Designing a nanobody against a PemK-like protein

The target, a PemK-like protein from Rhodobacterales: MTDSDTPKIGQVWRYPYLWSHEADAGRIEGAKQRPTAVSLLTTNKEGEDVVMLVPLTTLDPAGNPFAVKVPETELRRAGLDPAVQAWVIANEYNFEAYKRTYYLEPGAHQGQFSSMFIKLVQGKMVEAIKSRKAKGVSRN

The starting nanobody (VHH): DVQLQESGGGLVQAGGSLRLSCAASGSTDLILMMGWWRQAPGKEREFVARIDVHDDTTLADSVKGRFTISIDSAENTLALQMNRLKPEDTAVYYCFAIAGRKYWGQGTQVTVSS

The predicted pose of the binder on its target:
């Protein structure tokens, strides 16, 4: 992976996101590529660098306290249509040791959320993780 | 952003003990994990220990049974209790934190004489 391919916090990528309910049903690949944000960088127990990715959706999150509505200005920063309502779902994520398995394809990078907005998303993720309400799906 | 300040390093005889501390400041509400890595002269930095927000700990095999990691969440202060130190534990010890991304301290020297 070259420096241009290294995921950076706040980047929005077209990514074959796999929802937790899909993974529970036995799927190993996402049904389609969707806008997905690089939210957190962490390490696994083997010491490898791990990226944590959160999905965007246009489906009304129905009162999910971990859904973060994306403001019009941030939709533009992310390379998305600002006329369409969207939310980041911060209590679901995919994660991968990105140096061993690569789903972040060159050219799939669409934009980048501001540092202020991604920190809001991170706060919701941290809240969900601390309260054990987050669901993660490994892509390795 | 998170700032990390290590303390507690020094010179100790083999078989002795040291307690390292790491104080975190800044955006500490985003911290999901803290821990320690070390780097001996001429070697790559190696994992030592970590503790997450659920107090789940992981220690490297080389330090299990000798080192204990803990966190004082009220003070955002990480501690590494190092017992039965060996000369091969000599290294610069770096505190790290995961808070959106990885943050590193400046390091504190631990030297274990034979």
């Amino acid at each position: 992976m070259t420096d241009s391919d290294t995921p950076k916090i706040g980047q929005v990528w077209r990514y074959p996101y796999l929802w937790s309910h899909e993974a529970d049903a036995g799927r190993i690949e996402g049904a389609k590529q969707r806008p997905t944000a690089v939210s957190l960088l962490t390490t696994n127990k083997e010491g490898e660098d791990v990226v944590m990715l959160v999905p965007l959706t246009t489906l009304d999150p129905a009162g999910n306290p971990f859904a973060v509505k994306v403001p019009e200005t941030e939709l533009r920063r992310a390379g998305l249509d600002p006329a369409v309502q969207a939310w980041v779902i911060a209590n679901e994520y995919n994660f991968e040791a990105y140096k061993r398995t690569y789903y972040l394809e060159p050219g799939a990078h669409q934009g980048q959320f501001s540092s202020m907005f991604i920190k809001l998303v991170q706060g919701k993720m941290v809240e969900a993780i601390k309260s054990r309400k987050a669901k993660g799906v490994s892509r390795n | 952003d998170v700032q990390l300040q290590e303390s507690g390093g020094g010179l100790v005889q083999a078989g002795g003990s040291l307690r390292l501390s790491c104080a975190a400041s800044g955006s500490t509400d985003l911290i999901l994990m803290m821990g320690w890595w070390r780097q001996a002269p001429g070697k790559e930095r190696e994992f030592v220990a970590r503790i997450d927000v659920h107090d789940d700990t992981t220690l490297a095999d080389s330090v299990k049974g000798r080192f204990t990691i803990s966190i004082d969440s009220a003070e955002n202060t990480l501690a590494l209790q190092m017992n039965r130190l060996k000369p091969e534990d000599t290294a610069v010890y770096y505190c790290f934190a995961i808070a959106g991304r990885k943050y590193w301290g400046q390091g504190t020297q631990v030297t274990v004489s034979s």

Residues are numbered sequentially along each chain, not by an antibody scheme. All structures and binding effects here are predictions, and experiments might disagree.

The target site combines strand residues (L40 to N44, G47 and D49), a helical face running from K119 to K130, and loop residues I9, K45 and R132. At the start, the binder's CDR1 and CDR2 meet the helix, its CDR3 lies against the strands, and its W37 and R50 reach the stretch from target T43 to G47. Each variant is built on the best design so far, the incumbent, and compared with it.

1. I31V in CDR1 and H54Q in CDR2 are together predicted to bind far worse. Binder I31 only grazes target K130, whereas H54 hydrogen-bonds to the backbone of target I129 and K130 and packs against I129 and R132. Losing the histidine seems the likelier cause, but the swaps are not separated and the variant has no reliable pose.

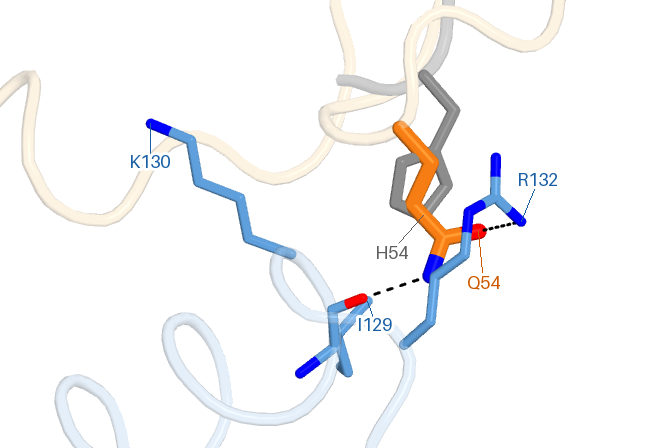
The binder's H54Q swap near target I129, K130 and R132, with the old side chain gray, the new one orange and target residues blue. Here and below, any dashes link polar atoms that lie close in one sampled model; the discussion ignores those that don't recur across predictions.

2. The calculation strongly disfavors H54W combined with G100F in CDR3. Binder G100 makes a backbone-to-backbone hydrogen bond with target L41. Both swaps add a large aromatic group at a contact point, so crowding is plausible, though no trustworthy complex emerges to show it.

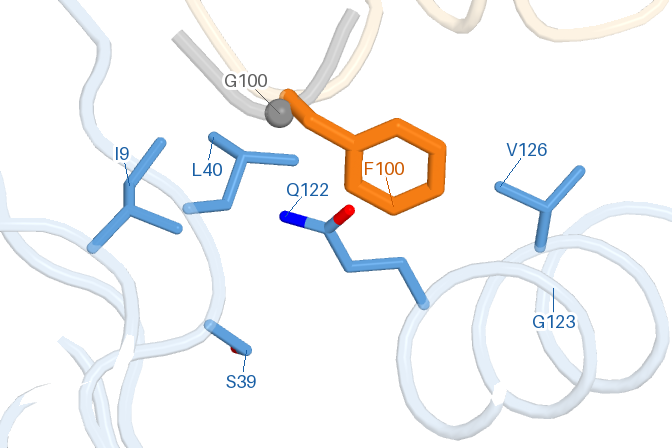
The binder's G100F swap near target I9, L40, Q122 and V126.

3. F96I and G100T, both in CDR3, leave predicted binding about unchanged. Binder position 96 has no steady target contact before or after. T100 gives up the bond to target L41, instead packing against target Q122 and hydrogen-bonding to it through its own backbone. A small side chain evidently fits here, but the starting design remains the incumbent.

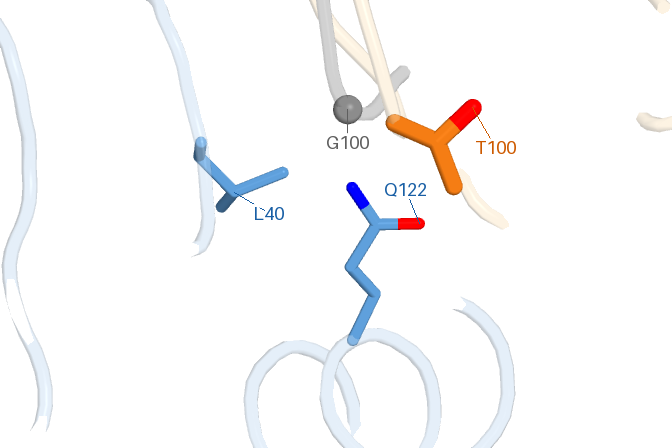
The binder's G100T swap beside target L40 and Q122.

4. H54L alone is predicted to impair binding severely. Leucine's side chain cannot replace the histidine's hydrogen bonds to the backbone of target I129 and K130. No dependable pose is found, suggesting that the starting design relies on those bonds.

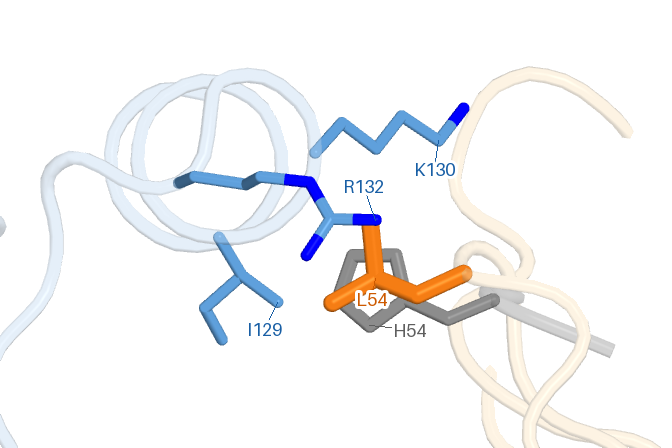
The binder's H54L swap beside target I129, K130 and R132.

5. With I98K in CDR3, the nanobody is predicted to bind much worse. Binder I98 packs against target T42. Lysine brings a charge to that contact, which may be costly to shield from water, although the new pose is too uncertain to check.

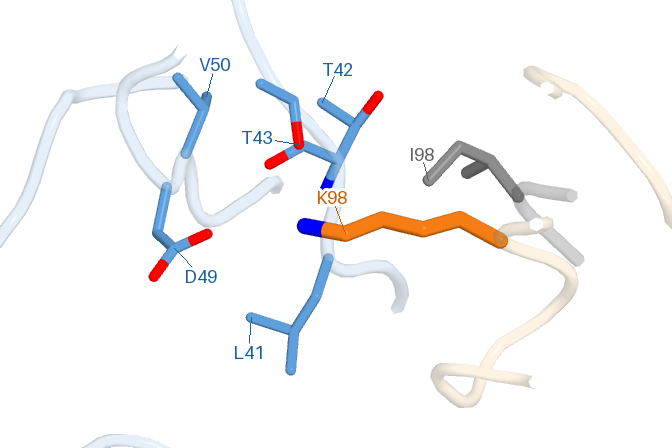
The binder's I98K swap near target L41, T42, T43 and D49.

6. L30R in CDR1, paired with G100L, is heavily disfavored by the calculation, and no reliable pose results. Binder L30 lightly brushes target Q122, G123 and V126. Arginine may suit that largely nonpolar patch poorly, or leucine may be too bulky at position 100.

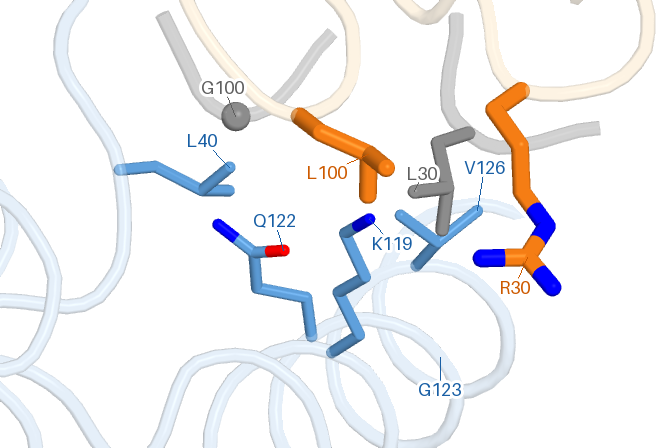
The binder's G100L and L30R swaps near target L40, K119, Q122, G123 and V126.

7. A large loss of predicted binding follows D29G in CDR1 with I98D. Binder D29 bonds to target K130 through its backbone, which glycine retains, though it may loosen the loop. Aspartate again puts a charge against target T42. Without a credible pose, either swap could be responsible.

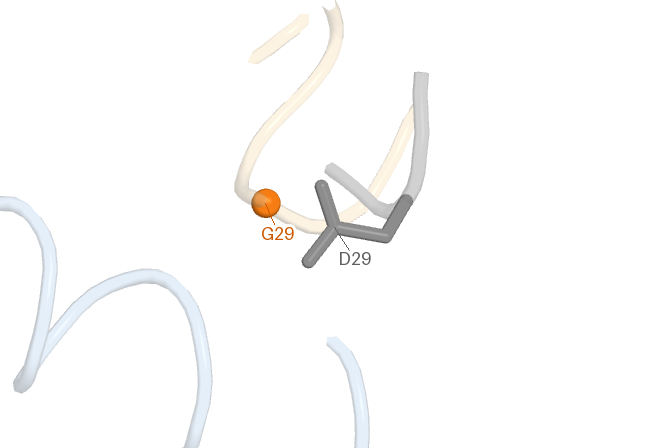
The binder's D29G swap, laid onto the earlier design's pose, with no target residue close enough to draw.

8. I98L and K102R, both in CDR3, are predicted to improve binding and give a new incumbent. L98 still packs against target T42. R102 keeps the lysine's salt bridge to target D49, adds packing on L41 and T42, and hydrogen-bonds to T43 and the T42 backbone. Arginine's broad guanidinium group plausibly suits this polar strand surface, though the swaps share the credit. Binder G100 switches its backbone bond from target L41 to Q122.

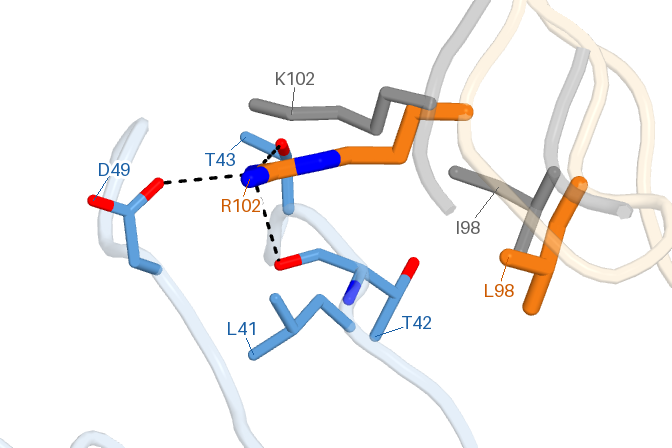
The binder's K102R and I98L swaps beside target L41, T42, T43 and D49.

9. The calculation favors the CDR3 pair R101N and R102L, and both are carried forward. Binder position 101 remains marginal, skimming target I9 and L41 rather than I9 and L40. L102 packs on target T42 and T43 but loses the arginine's hydrogen bonds and salt bridge, while binder G100 returns to target L41. These contacts do not readily explain the gain.

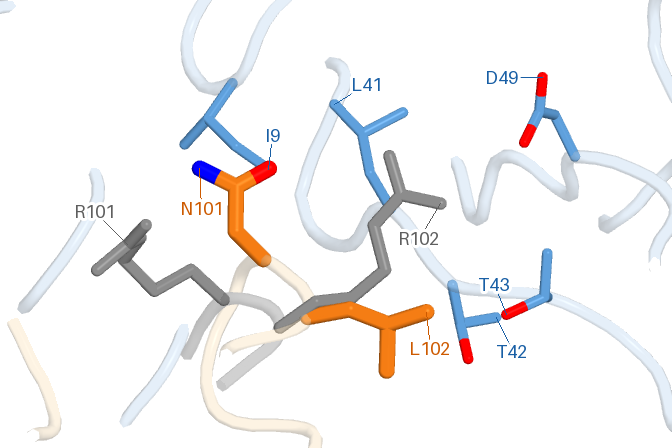
The binder's R102L and R101N swaps near target I9, L41, T42, T43 and D49.

10. H54L with N101E is predicted to bind far worse, and no convincing pose is found. The histidine's bonds to the target backbone are again removed, while glutamate places a charge near hydrophobic target I9 and L41. Either could contribute.

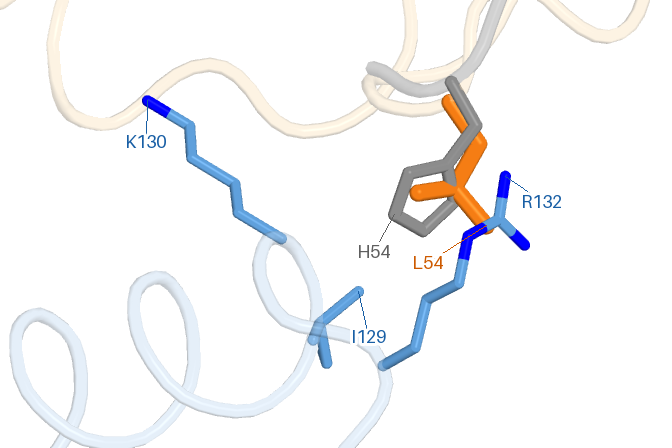
The binder's H54L swap, laid onto the earlier design's pose, near target I129, K130 and R132.

11. H54L with L102R is predicted to bind better and becomes the incumbent. L54 packs against target K130 and R132, presumably along their aliphatic stems. R102 recovers its bonds to target T42, T43 and D49. Binder W37 gains packing on target T43, N101 settles against target I9, and G100 moves back to target Q122. Given variants 4 and 10, leucine at 54 appears to depend on its background, perhaps needing this firmer CDR3 grip.

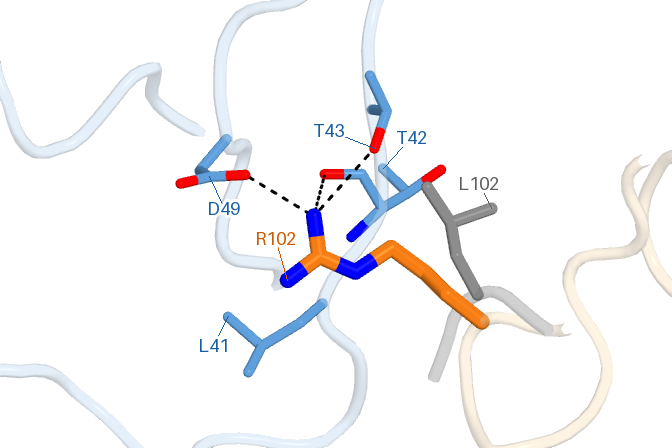
The binder's L102R swap beside target L41, T42, T43 and D49.

12. Combining D29W with R102I is predicted to impair binding sharply. By now binder D29 only just reaches target V126, whereas R102 has extensive polar contacts that isoleucine cannot make. Their loss is the more obvious suspect, but tryptophan may also interfere, and the pose is unresolved.

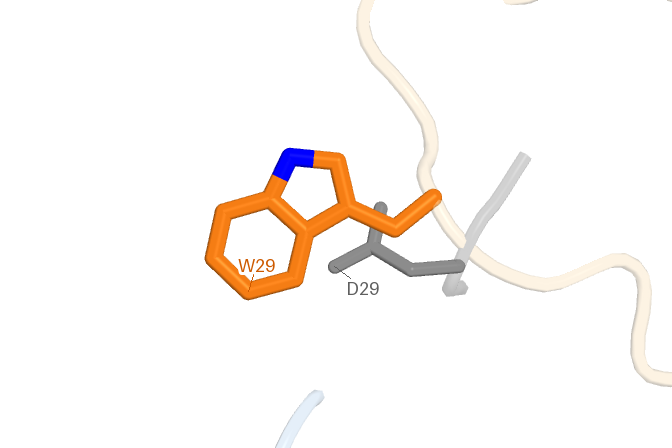
The binder's D29W swap, laid onto the earlier design's pose, with no target residue close enough to draw.

13. G100P on its own is strongly disfavored by the calculation. Proline packs against target L40 and Q122, but the backbone hydrogen bond to Q122 disappears. Binder L30 loses its packing on target Q122 and N101 its packing on target I9, although D29 regains its bond to target K130. Proline's rigid ring and missing amide hydrogen probably suit this loop poorly.

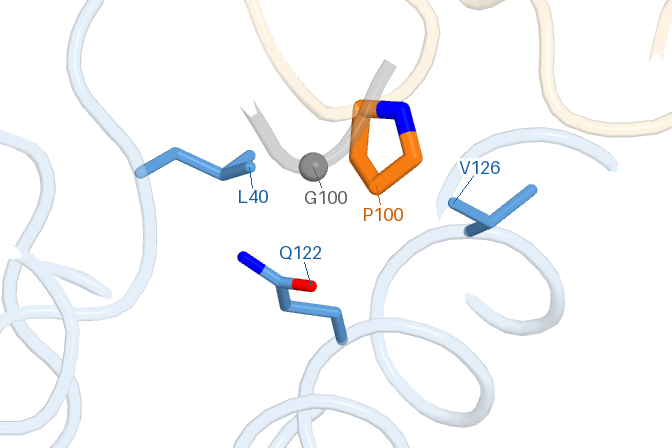
The binder's G100P swap beside target L40, Q122 and V126.

14. With V53Q in CDR2 and L98S, predicted binding is much worse. Q53 still packs on target K130, and S98 keeps touching target T42 while hydrogen-bonding to it and to the L41 backbone. Despite some further gains elsewhere, binder W37 and F47 lose their packing on target K45, and L54 loses target K130. The new hydrogen bonds apparently do not repay the lost packing.

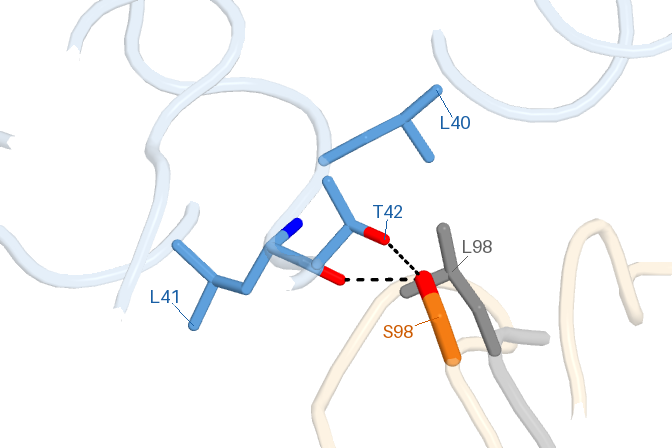
The binder's L98S swap beside target L40, L41 and T42.

15. R102F alone is predicted to bind far worse, leaving no reliable pose. Phenylalanine cannot bond to target T42 and T43 or pair with D49. Since leucine is accepted here in variant 9, the ring's shape may be at fault, or those bonds may matter more once binder H54 is gone.

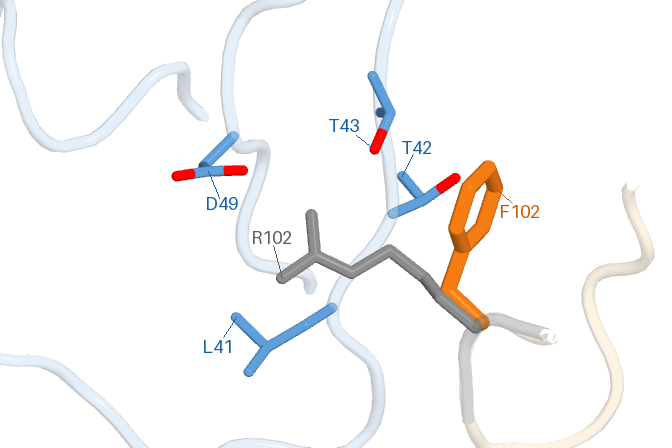
The binder's R102F swap, laid onto the earlier design's pose, near target L41, T42, T43 and D49.

16. I31L in CDR1 is predicted to improve binding and is kept. Neither side chain touches the target steadily, so contacts do not explain the result. An effect on loop shape is one possibility.

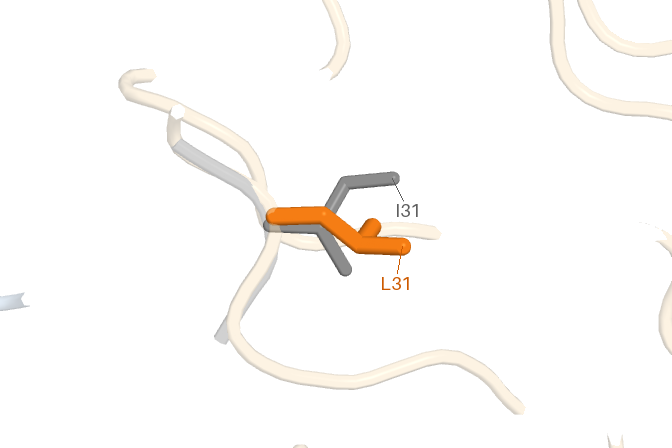
The binder's I31L swap, with no target residue close enough to draw.

Variant 16 is the best design overall. It carries I31L, H54L, I98L, R101N and K102R, has a confidently modelled interface, and is predicted to bind far better than the start.

Its sequence: DVQLQESGGGLVQAGGSLRLSCAASGSTDLLLMMGWWRQAPGKEREFVARIDVLDDTTLADSVKGRFTISIDSAENTLALQMNRLKPEDTAVYYCFALAGNRYWGQGTQVTVSS

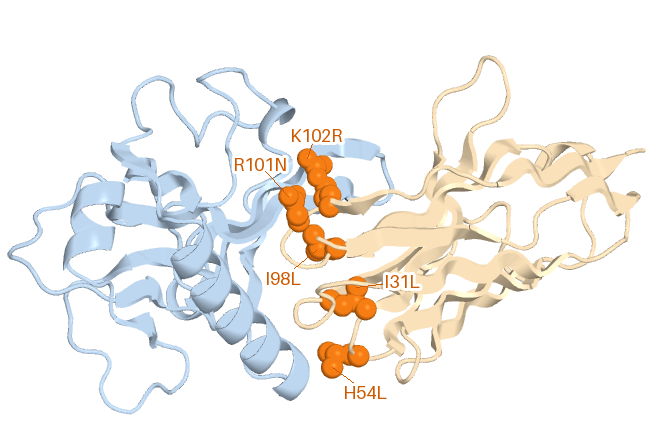
The whole final complex, with the target pale blue, the binder pale orange and side chains that differ from the start as orange spheres.

Along the target's strands, the predictions favor arginine at binder position 102, reaching target L41, T42, T43 and D49, and leucine at 98 against target T42. At 100 they favor glycine, whose backbone bonds to target Q122, with threonine tolerated in the starting background. Asparagine at 101 rests against target I9.

On the target's helix, they favor aliphatic side chains: binder L30 and L32 covering target Q122, V126 and I129, and binder V53 and L54 against target K130, with L54 also reaching R132. Leucine is also preferred at 31, without steady contact. The framework aromatics W37 and F47 pack around target K45.

The predictions argue against proline at 100, lysine at 98 and phenylalanine at 102. Bulky residues at 100 and other polar residues at 98 also look unpromising, though they appear only in paired swaps. Replacing H54 is favored only alongside L98, N101 and R102, so a swap that suits one background should be checked again in another.